Mutational analysis of a minibinder against an RloB-like protein

The target is an RloB-like protein from Micromonosporaceae, or possibly one domain of it: MGRRMASRRRAEDQRGFQVPAPRERGRVGARRVTDLRRRPAVREQRRTVLIVTNGESTERAYFTGLKHDRATHRVMVAVERGSPLEVVRGAARRRDTDDVDEAWAVCDVDQYRTREADAEASATQVRLVWSNPCFEIWLLLHHADCSGFVPNAAKASAKLARHVRRWDKTALDFDEFRDSVDDAVRRAKLLGEPPVANPSTAVWQVVEALG

The starting design is a minibinder of 94 residues: MINFEELSDEEIKEAGKEFLQKLQELHYEAKQLVKELKEKGDIEKAERLEKLMKEQAKLIAEVLNEGAANVDISLLEQMYEMNKEAEEVIKELR

The predicted pose of the binder on its target:
Amino acid sequence: MGRRMASRRRAEDQRGFQVPAPRERGRVGARRVTDLRRRPAVREQRRTVLIVTNGESTERAYFTGLKHDRATHRVMVAVERGSPLEVVRGAARRRDTDDVDEAWAVCDVDQYRTREADAEASATQVRLVWSNPCFEIWLLLHHADCSGFVPNAAKASAKLARHVRRWDKTALDFDEFRDSVDDAVRRAKLLGEPPVANPSTAVWQVVEALG
Amino acid sequence: MINFEELSDEEIKEAGKEFLQKLQELHYEAKQLVKELKEKGDIEKAERLEKLMKEQAKLIAEVLNEGAANVDISLLEQMYEMNKEAEEVIKELR
Repeated sequence: MGRRMASRRRAEDQRGFQVPAPRERGRVGARRVTDLRRRPAVREQRRTVLIVTNGESTERAYFTGLKHDRATHRVMVAVERGSPLEVVRGAARRRDTDDVDEAWAVCDVDQYRTREADAEASATQVRLVWSNPCFEIWLLLHHADCSGFVPNAAKASAKLARHVRRWDKTALDFDEFRDSVDDAVRRAKLLGEPPVANPSTAVWQVVEALG
Repeated sequence: MINFEELSDEEIKEAGKEFLQKLQELHYEAKQLVKELKEKGDIEKAERLEKLMKEQAKLIAEVLNEGAANVDISLLEQMYEMNKEAEEVIKELR
């Protein structure tokens, strides 16, 4: 084991609203042991992006389809069951274990308190994005403006079901969303600031991080 | 008017959820009214309502930090009073 143990600073990409301000810290990775020169990161270079979600069926299927459809970076999609805090911790662990340039945690506000997850994301520099009340708001925005208050996940799913024939959260078909991703980004930016505003979603930031 | 100190733990939990839902609903309603007021050129009313919305947003963030089912009596009272104020201001500016 002749490699030098050197820190590598993360790139200065500021894509997540809830990701800690870029403290511009990181460590050296992937480079060969004989190269002692520091090389500047170029934000246009291909990067590895980790996306961690709670949802094994819906969110995982969506981001898997999204990465195949449009990602210009290497994208890893993983699931961590549990609260938003557990999702953030899982993202941090996986980033530390793998050679990942940025890690995103995708979480719902509904039924979870936000303080612990936000604090952990800040401390670990995981980019946490919220949807209020839930991820289905982001999916709905592919098909329609969301023009009313959405009190919970059941109501969000009901609204989505009006636009996706035979909506089945266990069997998301990315083709129902593929052609409308840019519309969803535009519509999400017109909503208020997550996690406070309802409805709201910051998932558009993940989309932009893929390249 | 409401004696929050006499509420049981279960009653506090349910009121927290109910009051947060109402607070978020009024915040959304206020946002729509601001848009309408600006379209009509009534900037003074829109600015007053935007100030209310900033106060609502601060309180919503505080309650979300804790979780609506875990709020203490102080936050519960704040939501109740903010909801009363918001209803009055929205009605006045409509």

Every structure and every effect on binding described here is a computed estimate, presumably reasonable but never measured.

In the first round, K31W is likely an improvement. Lys31, on the binder's first helix, donates a hydrogen bond to the backbone of target Leu190, whereas Trp31 rests against the neighbouring Leu191. Covering a hydrophobic side chain with a broad ring is plausibly worth more than a polar bond from a flexible lysine. The variant becomes the reference, the best design so far, on which further mutations are made and against which they are judged.

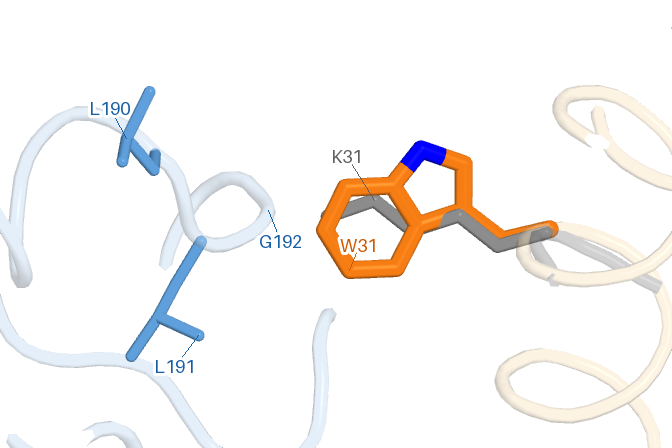
K31W, with the old side chain in gray, the new one in orange, and target Leu190, Leu191 and Gly192 in blue. These views use one predicted model apiece and draw its polar contacts as dashes; some don't hold up in repeat predictions, and the text doesn't count them.

If Y28E is engineered into this binder, the target is predicted to find it a far looser partner. Tyr28, also on the first helix, hydrogen-bonds to the backbone of target Gly148 and lies against Gly148 and Pro199. Glutamate keeps the Gly148 interactions but loses Pro199, while binder Gln21 and Gln24 part from target Pro151 and Asn198, respectively. The hydrogen bond alone appears insufficient without the ring.

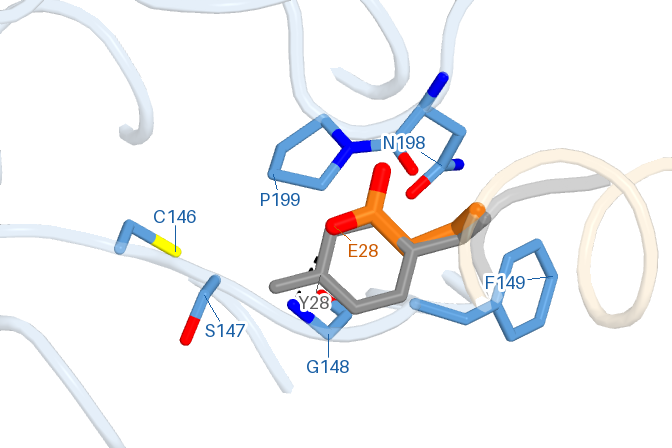
Y28E beside target Gly148, Phe149 and Pro199.

The Y28S+E66H variant is assessed next, and its predicted binding is weaker than that of the reference. Ser28 bonds to the backbone of target Ser147 and Phe149 but does not reach Pro199. On the binder's second helix, Glu66 forms a salt bridge with target Arg115, which His66 only grazes. Either loss could contribute.

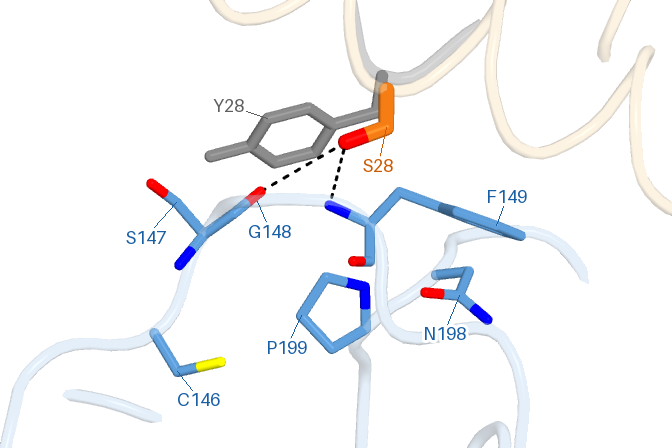
Y28S beside target Ser147, Phe149 and Pro199.

G67D is likely a major setback. This binder loop position only brushes the target near Arg113 in either form, but with aspartate present, binder Asn65 and Glu66 lose their backbone hydrogen bond and salt bridge to target Arg115. Glycine may permit a turn that aspartate distorts, shifting the adjacent helix end.

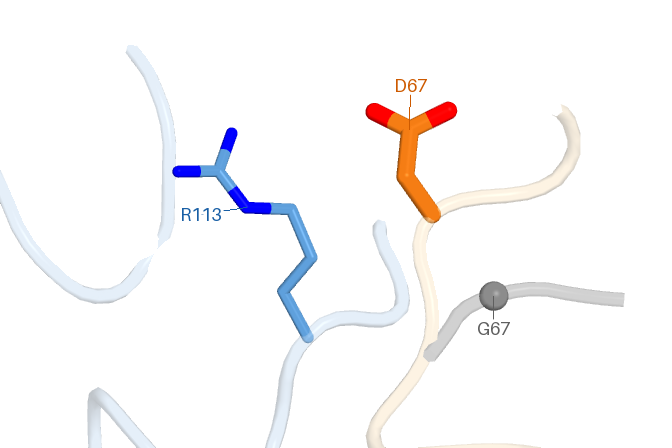
G67D near target Arg113, with the old binder laid onto the new pose.

With Y28I built in, the binder is expected to be a much looser partner. Ile28 touches target Phe149 but gives up Gly148 and Pro199, and binder Gln21 and Gln24 lose their contacts with target Pro151 and Asn132. Hydrophobicity alone seems unable to replace the reach and hydroxyl of tyrosine.

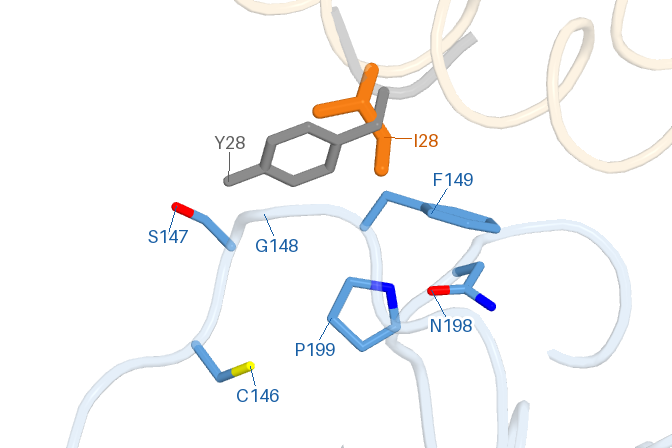
Y28I beside target Gly148, Phe149 and Pro199.

For the D9P+N65G variant, computed binding is stronger than that of the reference. Binder position 9, in the first helix, has no lasting target contact before or after. Near the end of the second helix, Gly65 gives up the asparagine's packing against target Arg115 but bonds to Thr114 and Arg115 through its backbone, and binder Glu66 now lies against Arg115. Removing the side chain may let the helix end settle more closely, although a contribution from Pro9 cannot be excluded. Both mutations are carried forward.

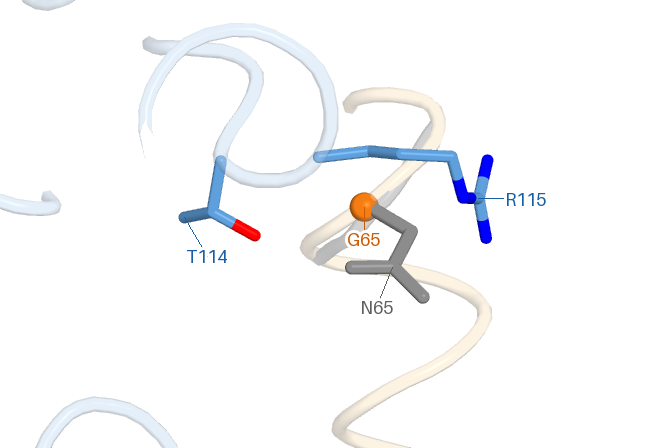
N65G beside target Thr114 and Arg115.

G65A+N70S is likely a wash. Binder Ala65 keeps the backbone bonds and touches target Arg115, and Ser70, in the binder loop, gains a hydrogen bond to target Arg113. Binder Glu66, however, no longer packs against Arg115, so gains and losses may cancel. The reference stands.

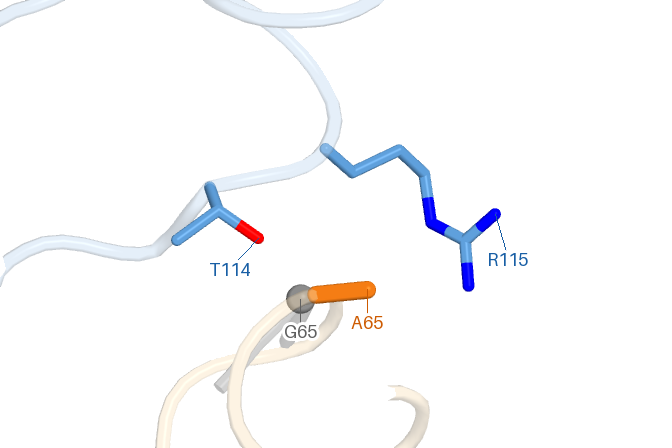
G65A beside target Thr114 and Arg115.

If H27K+W31Y is introduced, the target is predicted to hold the binder far more loosely. His27, on the binder's first helix, skims target Val196 and Trp31 covers target Leu191, but neither replacement keeps a steady contact. Binder Tyr28 also loses its Gly148 hydrogen bond and Pro199 contact, and Gln24 its bond to target Asn132. The first helix appears to be unseated, though the blame cannot be assigned to one mutation.

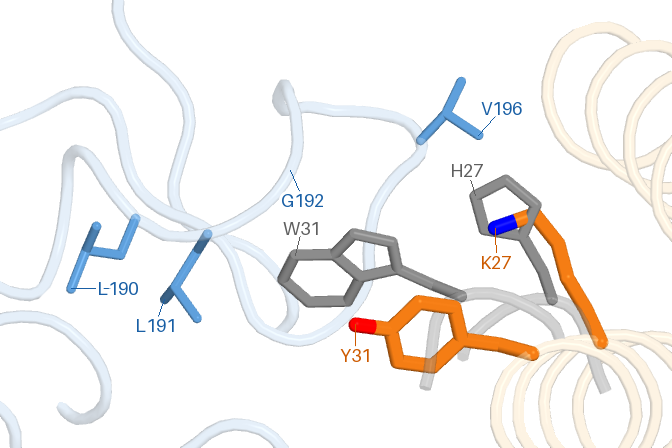
H27K+W31Y with target Leu190, Leu191, Gly192 and Val196.

The L20F variant is modelled as binding on par with the reference and is not kept. Neither side chain at this first-helix position engages the target. The bond from binder Gln24 to target Asn132 disappears without evident cost, which suggests that it is dispensable.

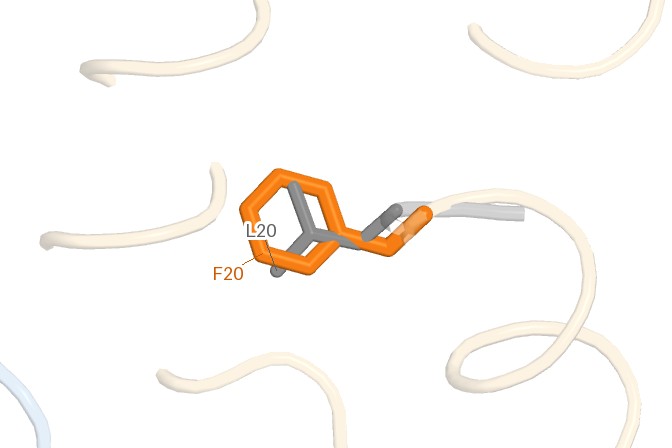
L20F, with no target residue close enough to be drawn.

Q21E likely makes little difference. Binder Gln21 lies against target Phe149, and glutamate keeps that contact while adding Pro151. The two side chains are similar in shape, which may matter more than charge beside these nonpolar rings. Gln21 stays.

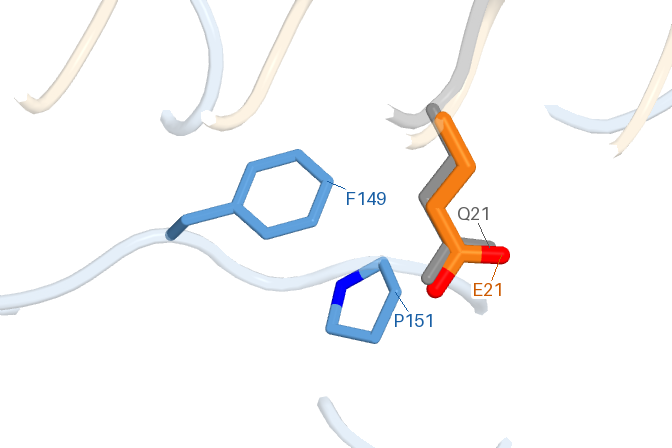
Q21E beside target Phe149 and Pro151.

If E25F+E66Y is engineered in, the target is expected to find an essentially unchanged partner. On the binder's first helix, Phe25 meets target Phe149 as Glu25 does. Binder Tyr66 still leans on target Arg115 but cannot form the salt bridge. Either packing suffices there or Phe25 offsets the loss, and neither mutation is adopted.

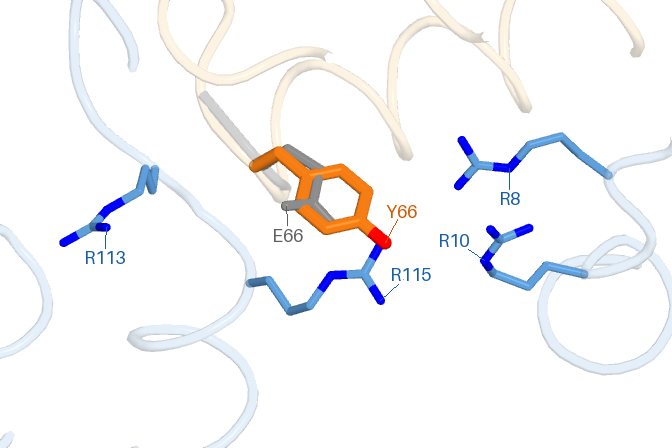
E66Y with target Arg8, Arg10, Arg113 and Arg115, the old binder laid onto the new pose.

In the case of E25S+A57R, predicted binding is weaker than that of the reference. Binder Ser25 still touches target Phe149, and Arg57, on the second helix, presses on target Val196, which alanine hardly reaches. Binder Leu64 meanwhile loses target Pro195. Serine may cover Phe149 less well, or arginine may displace the second helix; the pair does not distinguish these explanations.

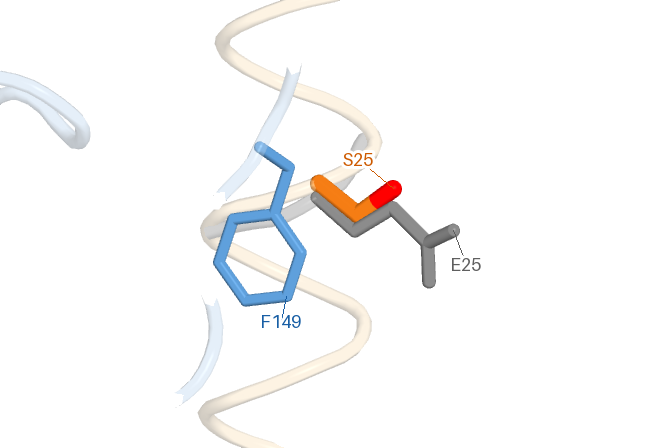
E25S beside target Phe149.

A61Y is likely neutral. Ala61, on the binder's second helix, makes only glancing contact with target Val196, whereas tyrosine lies across Pro195 and Val196. The contacts do not explain why this added packing brings no gain. Ala61 is retained.

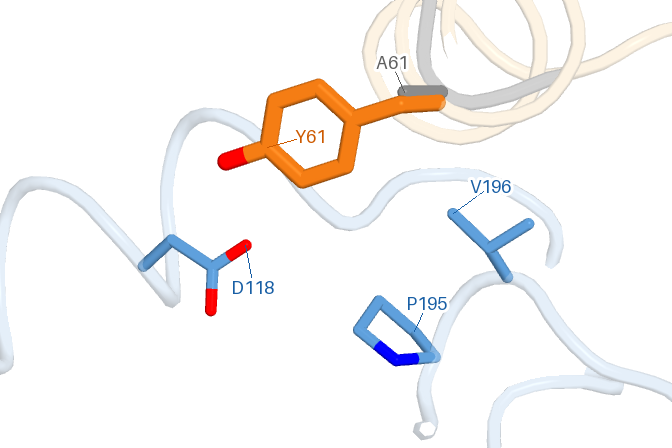
A61Y with target Asp118, Pro195 and Val196.

If A68P is engineered into this binder, the target is predicted to find it a tighter partner. Ala68, in the binder loop, has no stable contact, but proline rests against target Tyr112. The backbone of binder Glu62 gains a bond to target Arg115, while Gly65 loses its own and binder Leu64 leaves target Pro195. Proline probably helps by offering a nonpolar ring to the aromatic side chain and by stiffening the loop. This variant becomes the reference.

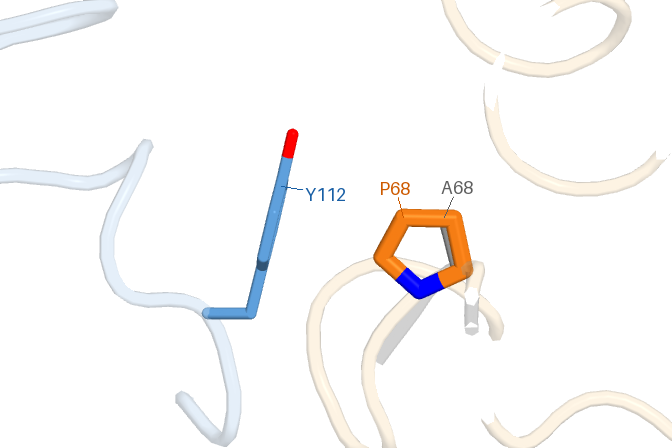
A68P beside target Tyr112.

The Y28W+L64F variant is computed to bind far more weakly than the reference. There, binder Tyr28 sits against target Gly148, Phe149 and Pro199, while Leu64, on the second helix, meets target Val109 and Tyr112 and forms backbone bonds with Arg113 and Thr114. The variant cannot be placed reliably on the target, so its contacts offer no explanation, although either larger ring might crowd its site.

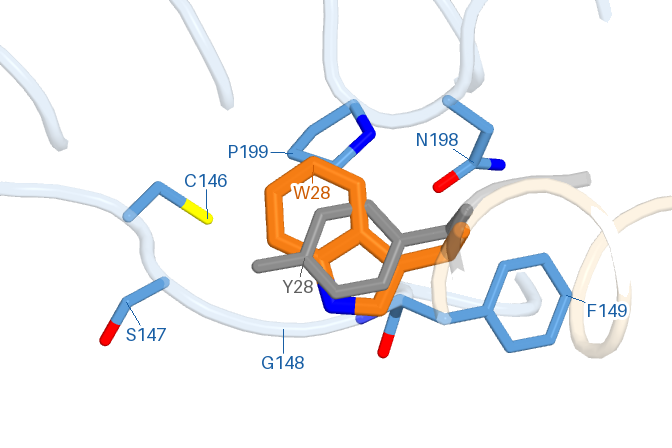
Y28W with target Gly148, Phe149 and Pro199, the variant laid onto the earlier design's pose.

L64F alone is likely a severe setback. Again no trustworthy binding arrangement emerges. The space beside target Val109 and Tyr112 may admit leucine but not a rigid phenyl ring. This mutation is enough to account for the preceding result, leaving the effect of Y28W unknown.

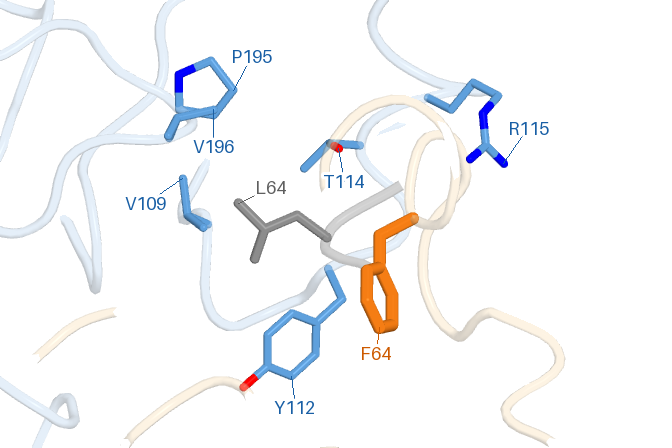
L64F with target Val109, Tyr112 and Thr114, the variant laid onto the earlier design's pose.

The best design overall carries D9P+K31W+N65G+A68P and is predicted to bind far better than the starting design: MINFEELSPEEIKEAGKEFLQKLQELHYEAWQLVKELKEKGDIEKAERLEKLMKEQAKLIAEVLGEGPANVDISLLEQMYEMNKEAEEVIKELR

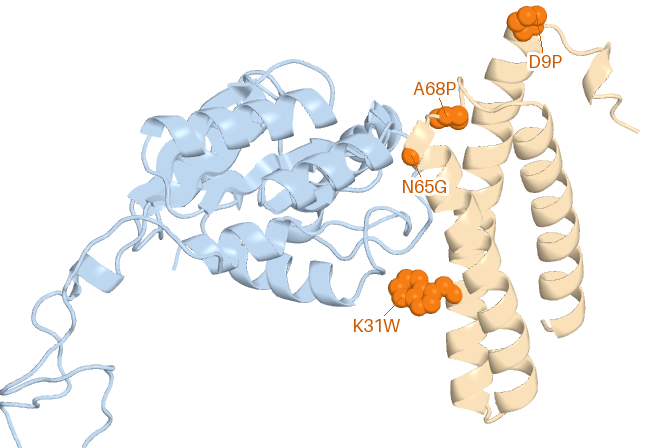
The final complex, with the target in pale blue, the binder in pale orange, and side chains that differ from the start as orange spheres.

The predictions favor a binder that fits the target's loops with both helices. On the first helix, they favor Tyr28, which combines a hydrogen bond to target Gly148 with packing against Pro199, and a large hydrophobic ring, Trp31, over target Leu191. Binder positions 21, 24 and 25 add contacts around target Phe149, with Glu21 and, alongside Tyr66, Phe25 tolerated. On the second helix and adjoining loop, they favor Leu64 against target Val109 and Tyr112, backbone bonds to Thr114, a small residue at binder position 65, Gly67, and Pro68 against target Tyr112. Binder Glu66 pairs with target Arg115, though its charge may not be essential, and the untested binder Ile60 covers target Val196. The changes to avoid are glutamate, isoleucine and probably serine at position 28, phenylalanine at 64, aspartate at 67, and the pairs H27K+W31Y and E25S+A57R. Extra packing near target Val196 brings no predicted gain by itself.